The target is a DUF2249 domain-containing protein from Gammaproteobacteria: MELDVSELEPCEPMMQIRAALEQLTVGESLVVYHRMEPVLLYPTLEQHGFSWRCETGVSHPVKLTIWRSA

The starting antibody Fv, numbered sequentially along each chain: VH: EVQLVESGGGLIQPGGSLRLSCAASGFTLSDFPMSWVRQAPGKGLEWVSVILFGGITVYADSVKGRFTISRDNSKNTLYLQMSSLRAEDTAVYYCARIDDNHFAYWGQGTMVTVSS VL: DIQMTQSPFTLSASVGDRVTITCRASQSIRNHLNWYQQKPGKAPKLLIYAASTLHSGVPSRFSGSESGTDFTLTISSLQPEDFATYYCQQMYKFPWTFGQGTKVEIK

In silico complex, binder last:
Amino acid sequence: MELDVSELEPCEPMMQIRAALEQLTVGESLVVYHRMEPVLLYPTLEQHGFSWRCETGVSHPVKLTIWRSA
Amino acid sequence: EVQLVESGGGLIQPGGSLRLSCAASGFTLSDFPMSWVRQAPGKGLEWVSVILFGGITVYADSVKGRFTISRDNSKNTLYLQMSSLRAEDTAVYYCARIDDNHFAYWGQGTMVTVSS
Amino acid sequence: DIQMTQSPFTLSASVGDRVTITCRASQSIRNHLNWYQQKPGKAPKLLIYAASTLHSGVPSRFSGSESGTDFTLTISSLQPEDFATYYCQQMYKFPWTFGQGTKVEIK
Repeated sequence: MELDVSELEPCEPMMQIRAALEQLTVGESLVVYHRMEPVLLYPTLEQHGFSWRCETGVSHPVKLTIWRSA
Repeated sequence: EVQLVESGGGLIQPGGSLRLSCAASGFTLSDFPMSWVRQAPGKGLEWVSVILFGGITVYADSVKGRFTISRDNSKNTLYLQMSSLRAEDTAVYYCARIDDNHFAYWGQGTMVTVSS
Repeated sequence: DIQMTQSPFTLSASVGDRVTITCRASQSIRNHLNWYQQKPGKAPKLLIYAASTLHSGVPSRFSGSESGTDFTLTISSLQPEDFATYYCQQMYKFPWTFGQGTKVEIK
């Protein structure tokens, strides 16, 4: 499952990421392309049993991969 | 139209307690991280606390154990419960809505004065 | 904790001047740097987020840039309404921290 939020206006990236996470099942990954690392999402990911990996490129884009921990 | 209106400020003695309110309109408060930021007279801005998605709270060290951020979704209102107040807590207290990673909307602030 | 150091603390300028304010982070904050404007007796207003992105409704004479841990706010031609105090702020790691402010005054 892939989601590119890198050109969306403020609030839309977080809304779309959170909506996609609600549909994510064990064994699936959500790949998010973003123009900045969404660090305020991370405490919520941990609270709800998600794991993630953030990869930063040259200036752009940020690639965030999210999956269920168990 | 997004609006944030703080209230509950006033003059209080050291060691006292006070609850600040921030009434939100034009949006559902629980859909956004919400923060308190303060500014002592003639000084700069200082972050105080945030409530994130899922009700996760984080505090500046200067207020940990004394202040509690909370919200009442039925009233669309953010709170800051302050206890064991000190002279150093004297400030204008702003509430702010966070849009992703920045404070996009601010209230006009409420003044708290802690003095004998 | 990440300290944000602004320079200068006070700046005197005339209408039409190019104004540059700098902010240095004590460690990497990526592009998680915001700029706010505050006038006396008023709440801060967001100008720039993500180091260089102009907030909706902010005049194009404002711009932001970054180089490593050094960040710059530029006003290309100062207007009368731009006399204010400016704050940088990092939102990368808790605790979130502001610079001490730069007051832009009329010369």

All structures and binding effects here are model predictions, and experiments might show something different.

What do heavy-chain p.Asp31Trp and light-chain p.His32Met do to the strength of the complex? Asp31 only grazes target Arg18, while His32 lies against target Met36, Glu37 and Val39 and hydrogen-bonds to the Glu37 backbone. They are predicted to weaken it greatly, so the starting design remains the template, the best design so far. Trp31 reaches target Cys11, but Met32 loses Met36 and the hydrogen bond, and heavy-chain Asp100 loses its bond to the Cys11 backbone. The new packing probably cannot repay those polar losses.

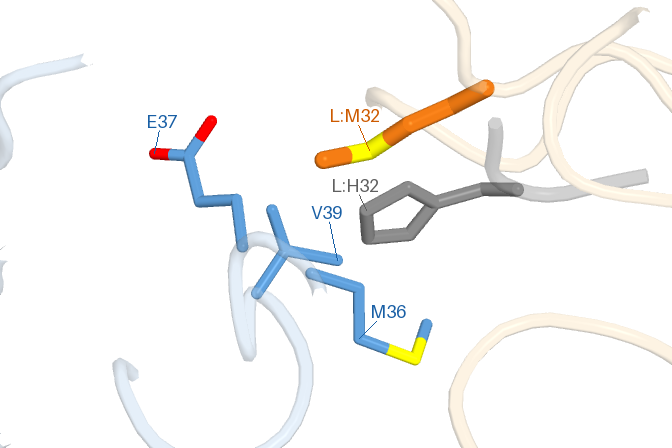
Light-chain p.His32Met near target Met36, Glu37 and Val39, with the old side chain gray, the new one orange and target residues blue. Each close-up shows one of several predicted models, with close polar atoms joined by dashes; only those that persist from model to model count as bonds in the text.

Would heavy-chain p.Asp99Glu, at a CDR-H3 residue touching target Cys11, disrupt binding? Yes, predicted binding suffers. Glu99 still touches Cys11, but heavy-chain Phe53 no longer rests on target Thr44. The charge is unchanged, so the extra length may be nudging the partners out of register.

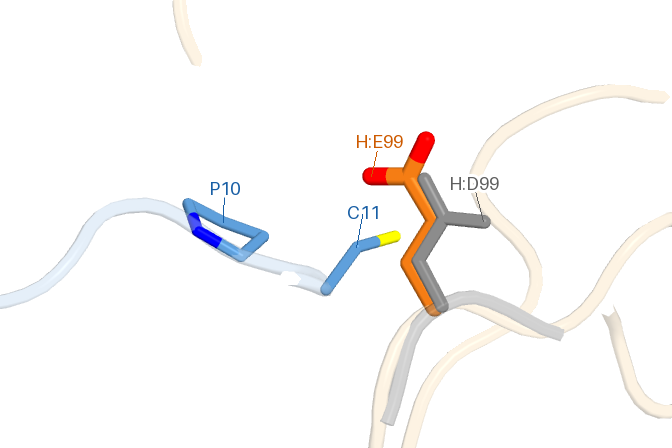
Heavy-chain p.Asp99Glu near target Pro10 and Cys11.

Where does heavy-chain p.Gly54Arg stand against the template, whose CDR-H2 glycine hydrogen-bonds through its backbone to target Gln47? Behind it in predicted binding. Arg54 forms a salt bridge with target Glu22 and meets target His48, but the Gln47 bond goes, as does the packing of heavy-chain Phe53 on target Thr44. Glycine may allow a loop shape worth more than the salt bridge.

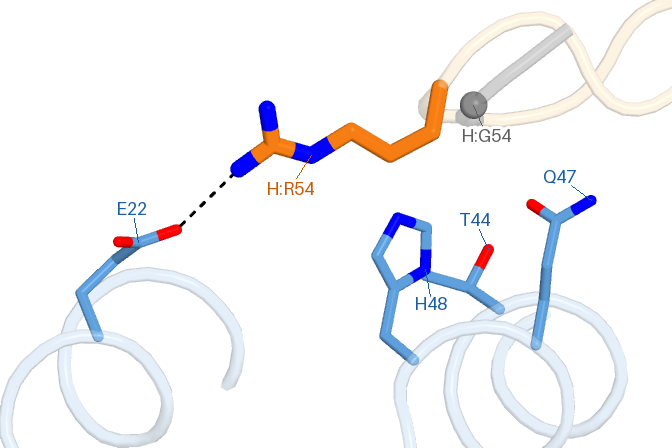
Heavy-chain p.Gly54Arg with target Glu22, Thr44, Gln47 and His48.

Do heavy-chain p.Phe53Asn and p.Gly54Thr improve complementarity? Phe53 covers target Met14, Arg18 and Thr44, and the backbones of Phe53 and Gly54 bond to target Thr44 and Gln47, respectively. No, modelled binding worsens sharply. Thr54 takes over contact with Arg18 and Thr44, but Asn53 hardly reaches the target, and heavy-chain Asp100 loses its bond to target Cys11. Removing the broad aromatic surface is a plausible cost, though either mutation could contribute.

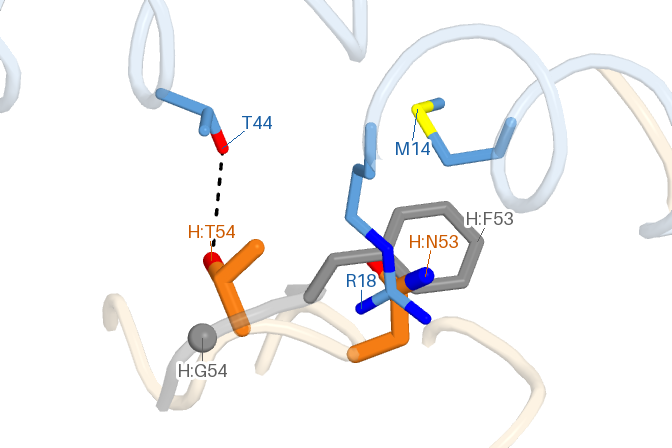
Heavy-chain p.Phe53Asn and p.Gly54Thr near target Met14, Arg18 and Thr44, with the old binder laid onto the new pose.

What do heavy-chain p.Asn101His and light-chain p.Tyr92Arg, replacing contacts with target Met36 and Val39 respectively, do to the strength of the complex? Nothing notable is predicted, and neither is kept. His101 retains Met36, adds target Pro38 and Leu40, and bonds to the Val39 and Leu40 backbone, while Arg92 trades Val39 for a salt bridge with target Glu37. A busier interface need not be a better one.

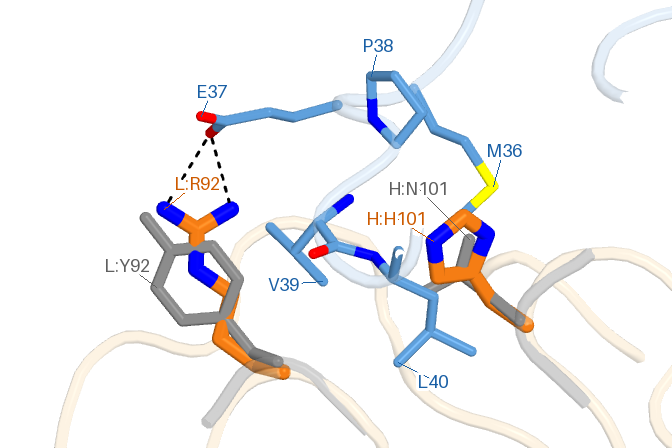
Heavy-chain p.Asn101His and light-chain p.Tyr92Arg along target Met36 to Leu40.

Would light-chain p.Arg30Lys and p.Tyr92Arg disrupt binding, given that Arg30 pairs with target Glu37 and Tyr92 leans on target Val39? No, predicted binding looks undisturbed, and the template stays. Lys30 has no lasting contact, but Arg92 now pairs with Glu37, so one salt bridge may simply replace the other.

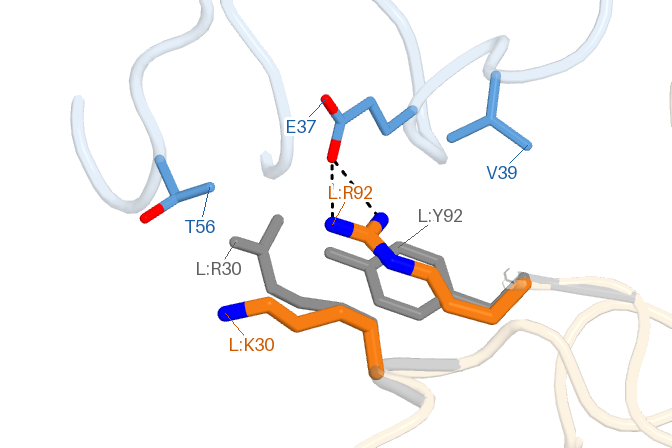
Light-chain p.Arg30Lys and p.Tyr92Arg with target Glu37, Val39 and Thr56.

Where does a mutant with heavy-chain p.Asn101Ser and light-chain p.His32Tyr stand? Both original residues touch target Met36, and His32 also holds target Glu37 and Val39. It is predicted to fall far behind the template. Its position on the target is too uncertain for contacts to explain why, or to show which mutation matters.

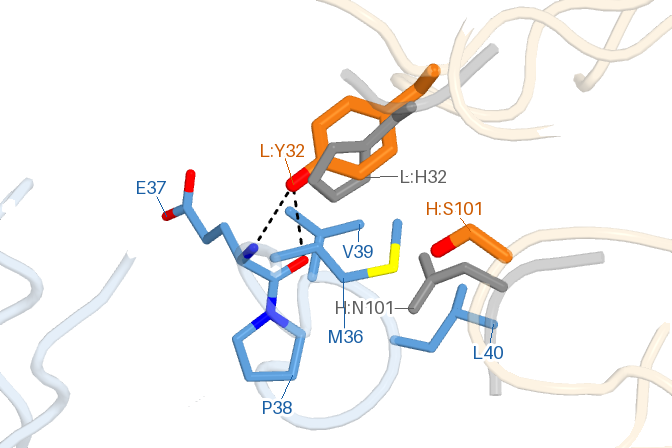
Light-chain p.His32Tyr and heavy-chain p.Asn101Ser with target Met36 to Leu40.

Do heavy-chain p.Gly54Pro and light-chain p.Tyr92Arg improve the fit where Gly54 bonds to target Gln47 and Tyr92 meets target Val39? No, computed binding worsens. Arg92 keeps Val39 and pairs with target Glu37, while Pro54 touches target His48 and gives up the Gln47 bond. Proline, with its constrained backbone and missing amide hydrogen, is the likelier cause, since earlier mutants tolerate Arg92.

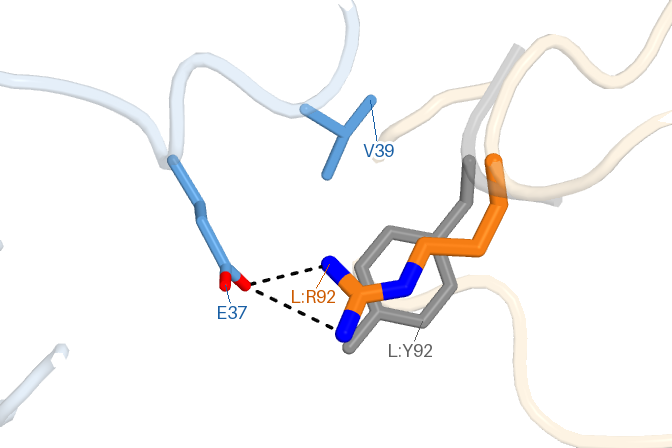
Light-chain p.Tyr92Arg beside target Glu37 and Val39.

What do light-chain p.Met91Val and p.Tyr92Lys do to the complex? Met91 skims target Val39 and Leu40, and Tyr92 sits against Val39. They weaken it greatly in the prediction. Lys92 pairs with target Glu37 but leaves Val39, and Val91 falls short of Leu40. Light-chain Tyr49 also loses target Pro10, suggesting that a thinner hydrophobic surface in CDR-L3 may unsettle the wider fit.

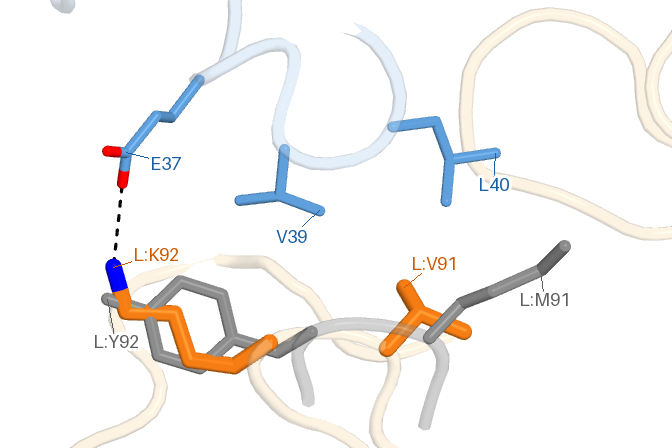
Light-chain p.Met91Val and p.Tyr92Lys with target Glu37, Val39 and Leu40.

Would heavy-chain p.Asp100Glu disrupt binding, when Asp100 touches target Pro10 and bonds to the backbone of target Cys11? Yes, binding is expected to weaken. Glu100 exchanges those contacts for target Pro13 and a salt bridge with target Arg35. The shorter aspartate seems better matched to this target loop.

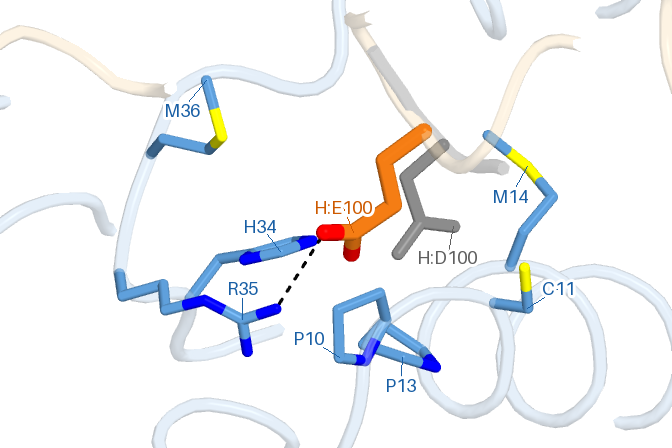
Heavy-chain p.Asp100Glu among target Pro10, Cys11, Pro13 and Arg35.

Where does heavy-chain p.Pro33Ile stand, replacing a CDR-H1 proline with no stable target contact? Ahead in predicted binding, and it becomes the template. Ile33 reaches target Leu40 with no other change in contacts. Its branched hydrocarbon side chain probably helps by shielding the leucine from water.

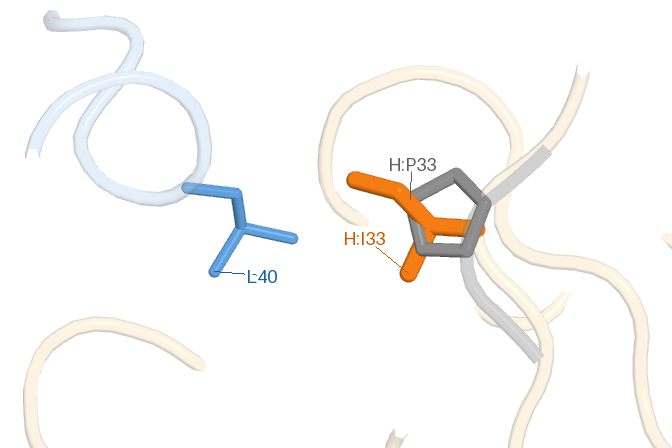
Heavy-chain p.Pro33Ile beside target Leu40.

Does light-chain p.Phe94Asn improve complementarity where Phe94 just brushes target Leu40? No, predicted binding is about the same, and the mutation is not kept. Asn94 makes no lasting contact, while heavy-chain Ile98 settles against Leu40. The ring appears to contribute little in this template.

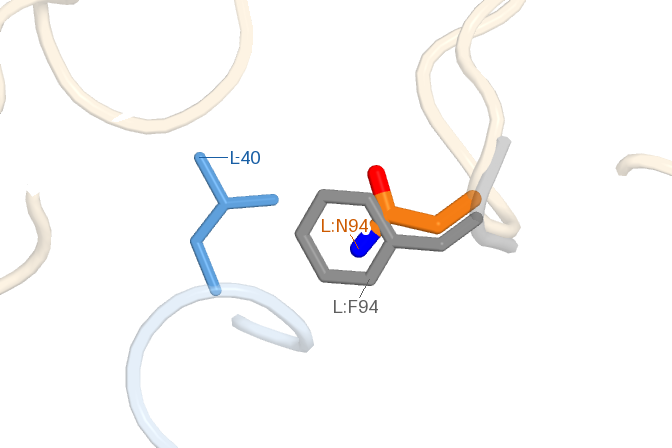
Light-chain p.Phe94Asn with target Leu40.

What does light-chain p.Tyr92Arg alone do to the strength of the complex, removing the ring that lies on target Val39? Nothing notable, by prediction, so the template holds. Arg92 again pairs with target Glu37, but the Val39 contact goes and light-chain Ala50 leaves target Met36. Charge pairing and lost packing seem to cancel.

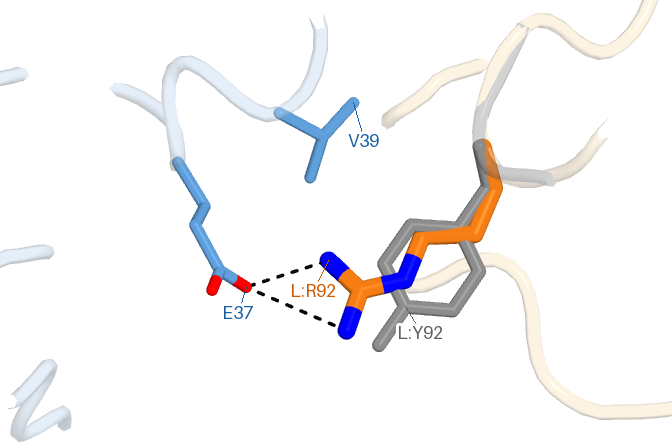
Light-chain p.Tyr92Arg near target Glu37 and Val39.

Would light-chain p.Tyr92Arg with p.Phe94Leu disrupt binding, altering the contact with target Val39 and a glancing one with target Leu40? No, modelled binding holds about level, and neither is carried forward. Arg92 makes the same trade for target Glu37, and Leu94 has no consistent contact, which may be why it adds little.

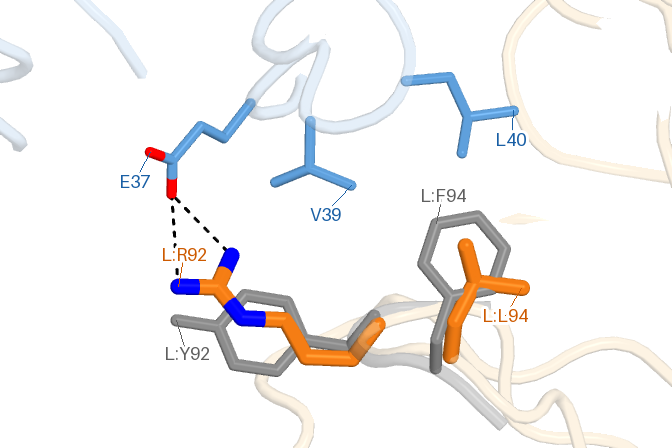
Light-chain p.Tyr92Arg and p.Phe94Leu with target Glu37, Val39 and Leu40.

Where does the mutant with light-chain p.Ile29Val and p.Trp96Leu stand? Ile29 has no regular target contact, whereas Trp96 presses on target Leu40. It is predicted to bind better and becomes the template. Neither new residue holds the target, but heavy-chain Ile98 and light-chain Met91 close on Leu40, and heavy-chain Ile56 gains target Thr44. Removing the bulky indole may let its neighbours fit closer, though the two mutations are not tested apart.

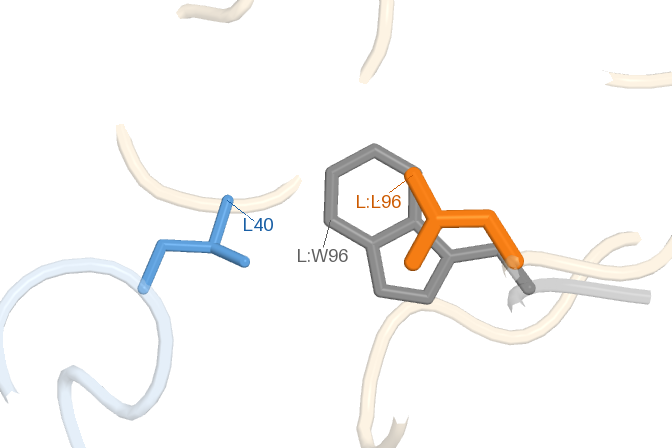
Light-chain p.Trp96Leu near target Leu40.

Do heavy-chain p.Ala104Gly and light-chain p.Phe94Leu improve complementarity? Ala104 makes no stable target contact, and in this template Phe94 rests on target Leu40. Yes, predicted binding improves, and both join the template. Leu94 keeps Leu40, and Gly104 stays off the target. Heavy-chain Asp100 leaves target Pro13, packs against target Cys11 and bonds to the backbone of target Met14, while heavy-chain Asn101 bonds to that of target Glu37. Glycine may let CDR-H3 settle differently, but the credit belongs to the pair.

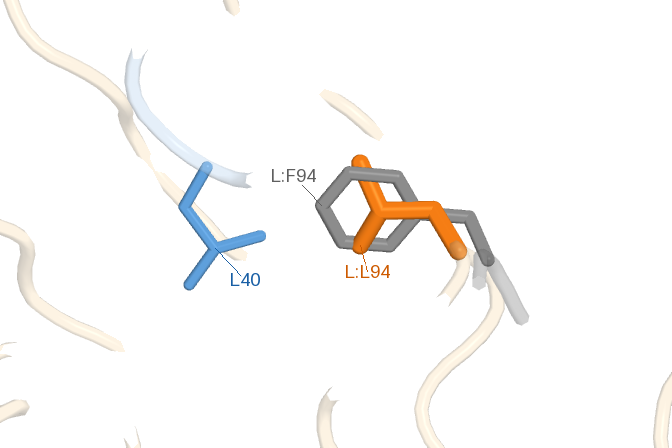
Light-chain p.Phe94Leu beside target Leu40.

What do heavy-chain p.Phe53Glu and p.Asp100Ile do to the complex, where Phe53 covers target Met14, Arg18 and Thr44 and Asp100 bonds to the target backbone at Cys11 and Met14? They are predicted to weaken it severely. No reliable bound arrangement emerges, so the reason rests on chemistry alone: glutamate lacks the aromatic face, and an isoleucine side chain cannot form hydrogen bonds.

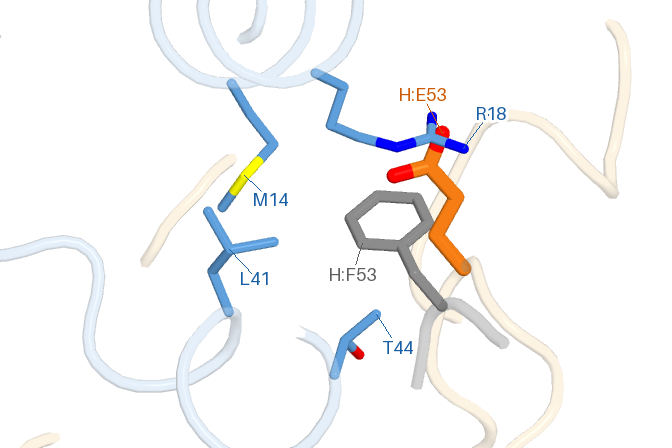
Heavy-chain p.Phe53Glu laid onto the earlier design's pose, with target Met14, Arg18, Leu41 and Thr44.

Would heavy-chain p.Phe32Gly and p.Asp100Glu disrupt binding? Both original residues lie against target Cys11, and Asp100 bonds to the target backbone there and at Met14. Yes, predicted binding drops steeply. Glu100 keeps the Cys11 bond and touches target Pro13 but loses Met14. Gly32 scarcely reaches Cys11, and heavy-chain His102 and light-chain Tyr49 leave target Pro10, so the grip on this whole loop probably loosens.

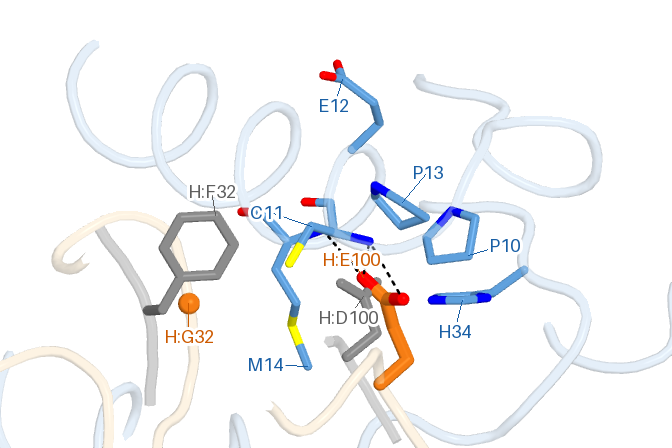
Heavy-chain p.Phe32Gly and p.Asp100Glu with target Pro10 to Met14 and His34.

The best design carries heavy-chain p.Pro33Ile and p.Ala104Gly with light-chain p.Ile29Val, p.Phe94Leu and p.Trp96Leu, and is predicted to bind far better than the start: VH: EVQLVESGGGLIQPGGSLRLSCAASGFTLSDFIMSWVRQAPGKGLEWVSVILFGGITVYADSVKGRFTISRDNSKNTLYLQMSSLRAEDTAVYYCARIDDNHFGYWGQGTMVTVSS VL: DIQMTQSPFTLSASVGDRVTITCRASQSVRNHLNWYQQKPGKAPKLLIYAASTLHSGVPSRFSGSESGTDFTLTISSLQPEDFATYYCQQMYKLPLTFGQGTKVEIK

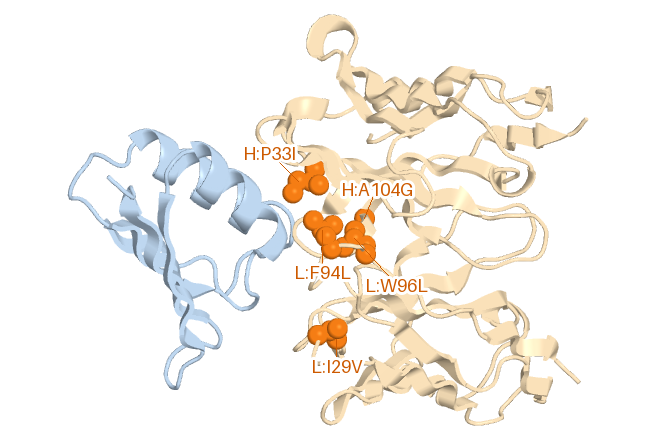
The final complex, with the target pale blue, the binder pale orange and side chains that differ from the start as orange spheres.

Against this target, the predictions favor aliphatic side chains around target Leu40, supplied by heavy-chain Ile33 and Ile98 and light-chain Met91 and Leu94. At the target loop from Pro10 to Met14, they favor short acids at heavy-chain positions 99 and 100, flanked by the rings of heavy-chain Phe32 and His102 and light-chain Tyr49. Heavy-chain Phe53 offers an aromatic face to target Met14, Arg18 and Thr44, best with glycine following it, while heavy-chain Leu52 and Ile56 cover target Pro43. Along target Met36 to Val39, the favored design keeps light-chain His32, polar heavy-chain Asn101 and light-chain Arg30 as a positive partner for target Glu37.

The predictions argue against lengthening those aspartates or replacing heavy-chain Gly54. On the evidence of paired mutations only, they also discourage replacing heavy-chain Phe32 or Phe53, or light-chain His32 or Met91. New salt bridges bought with existing contacts bring no predicted gain, so the favored route is closer hydrophobic packing on target Leu40 with the hydrogen bonds to the target's Cys11 loop preserved.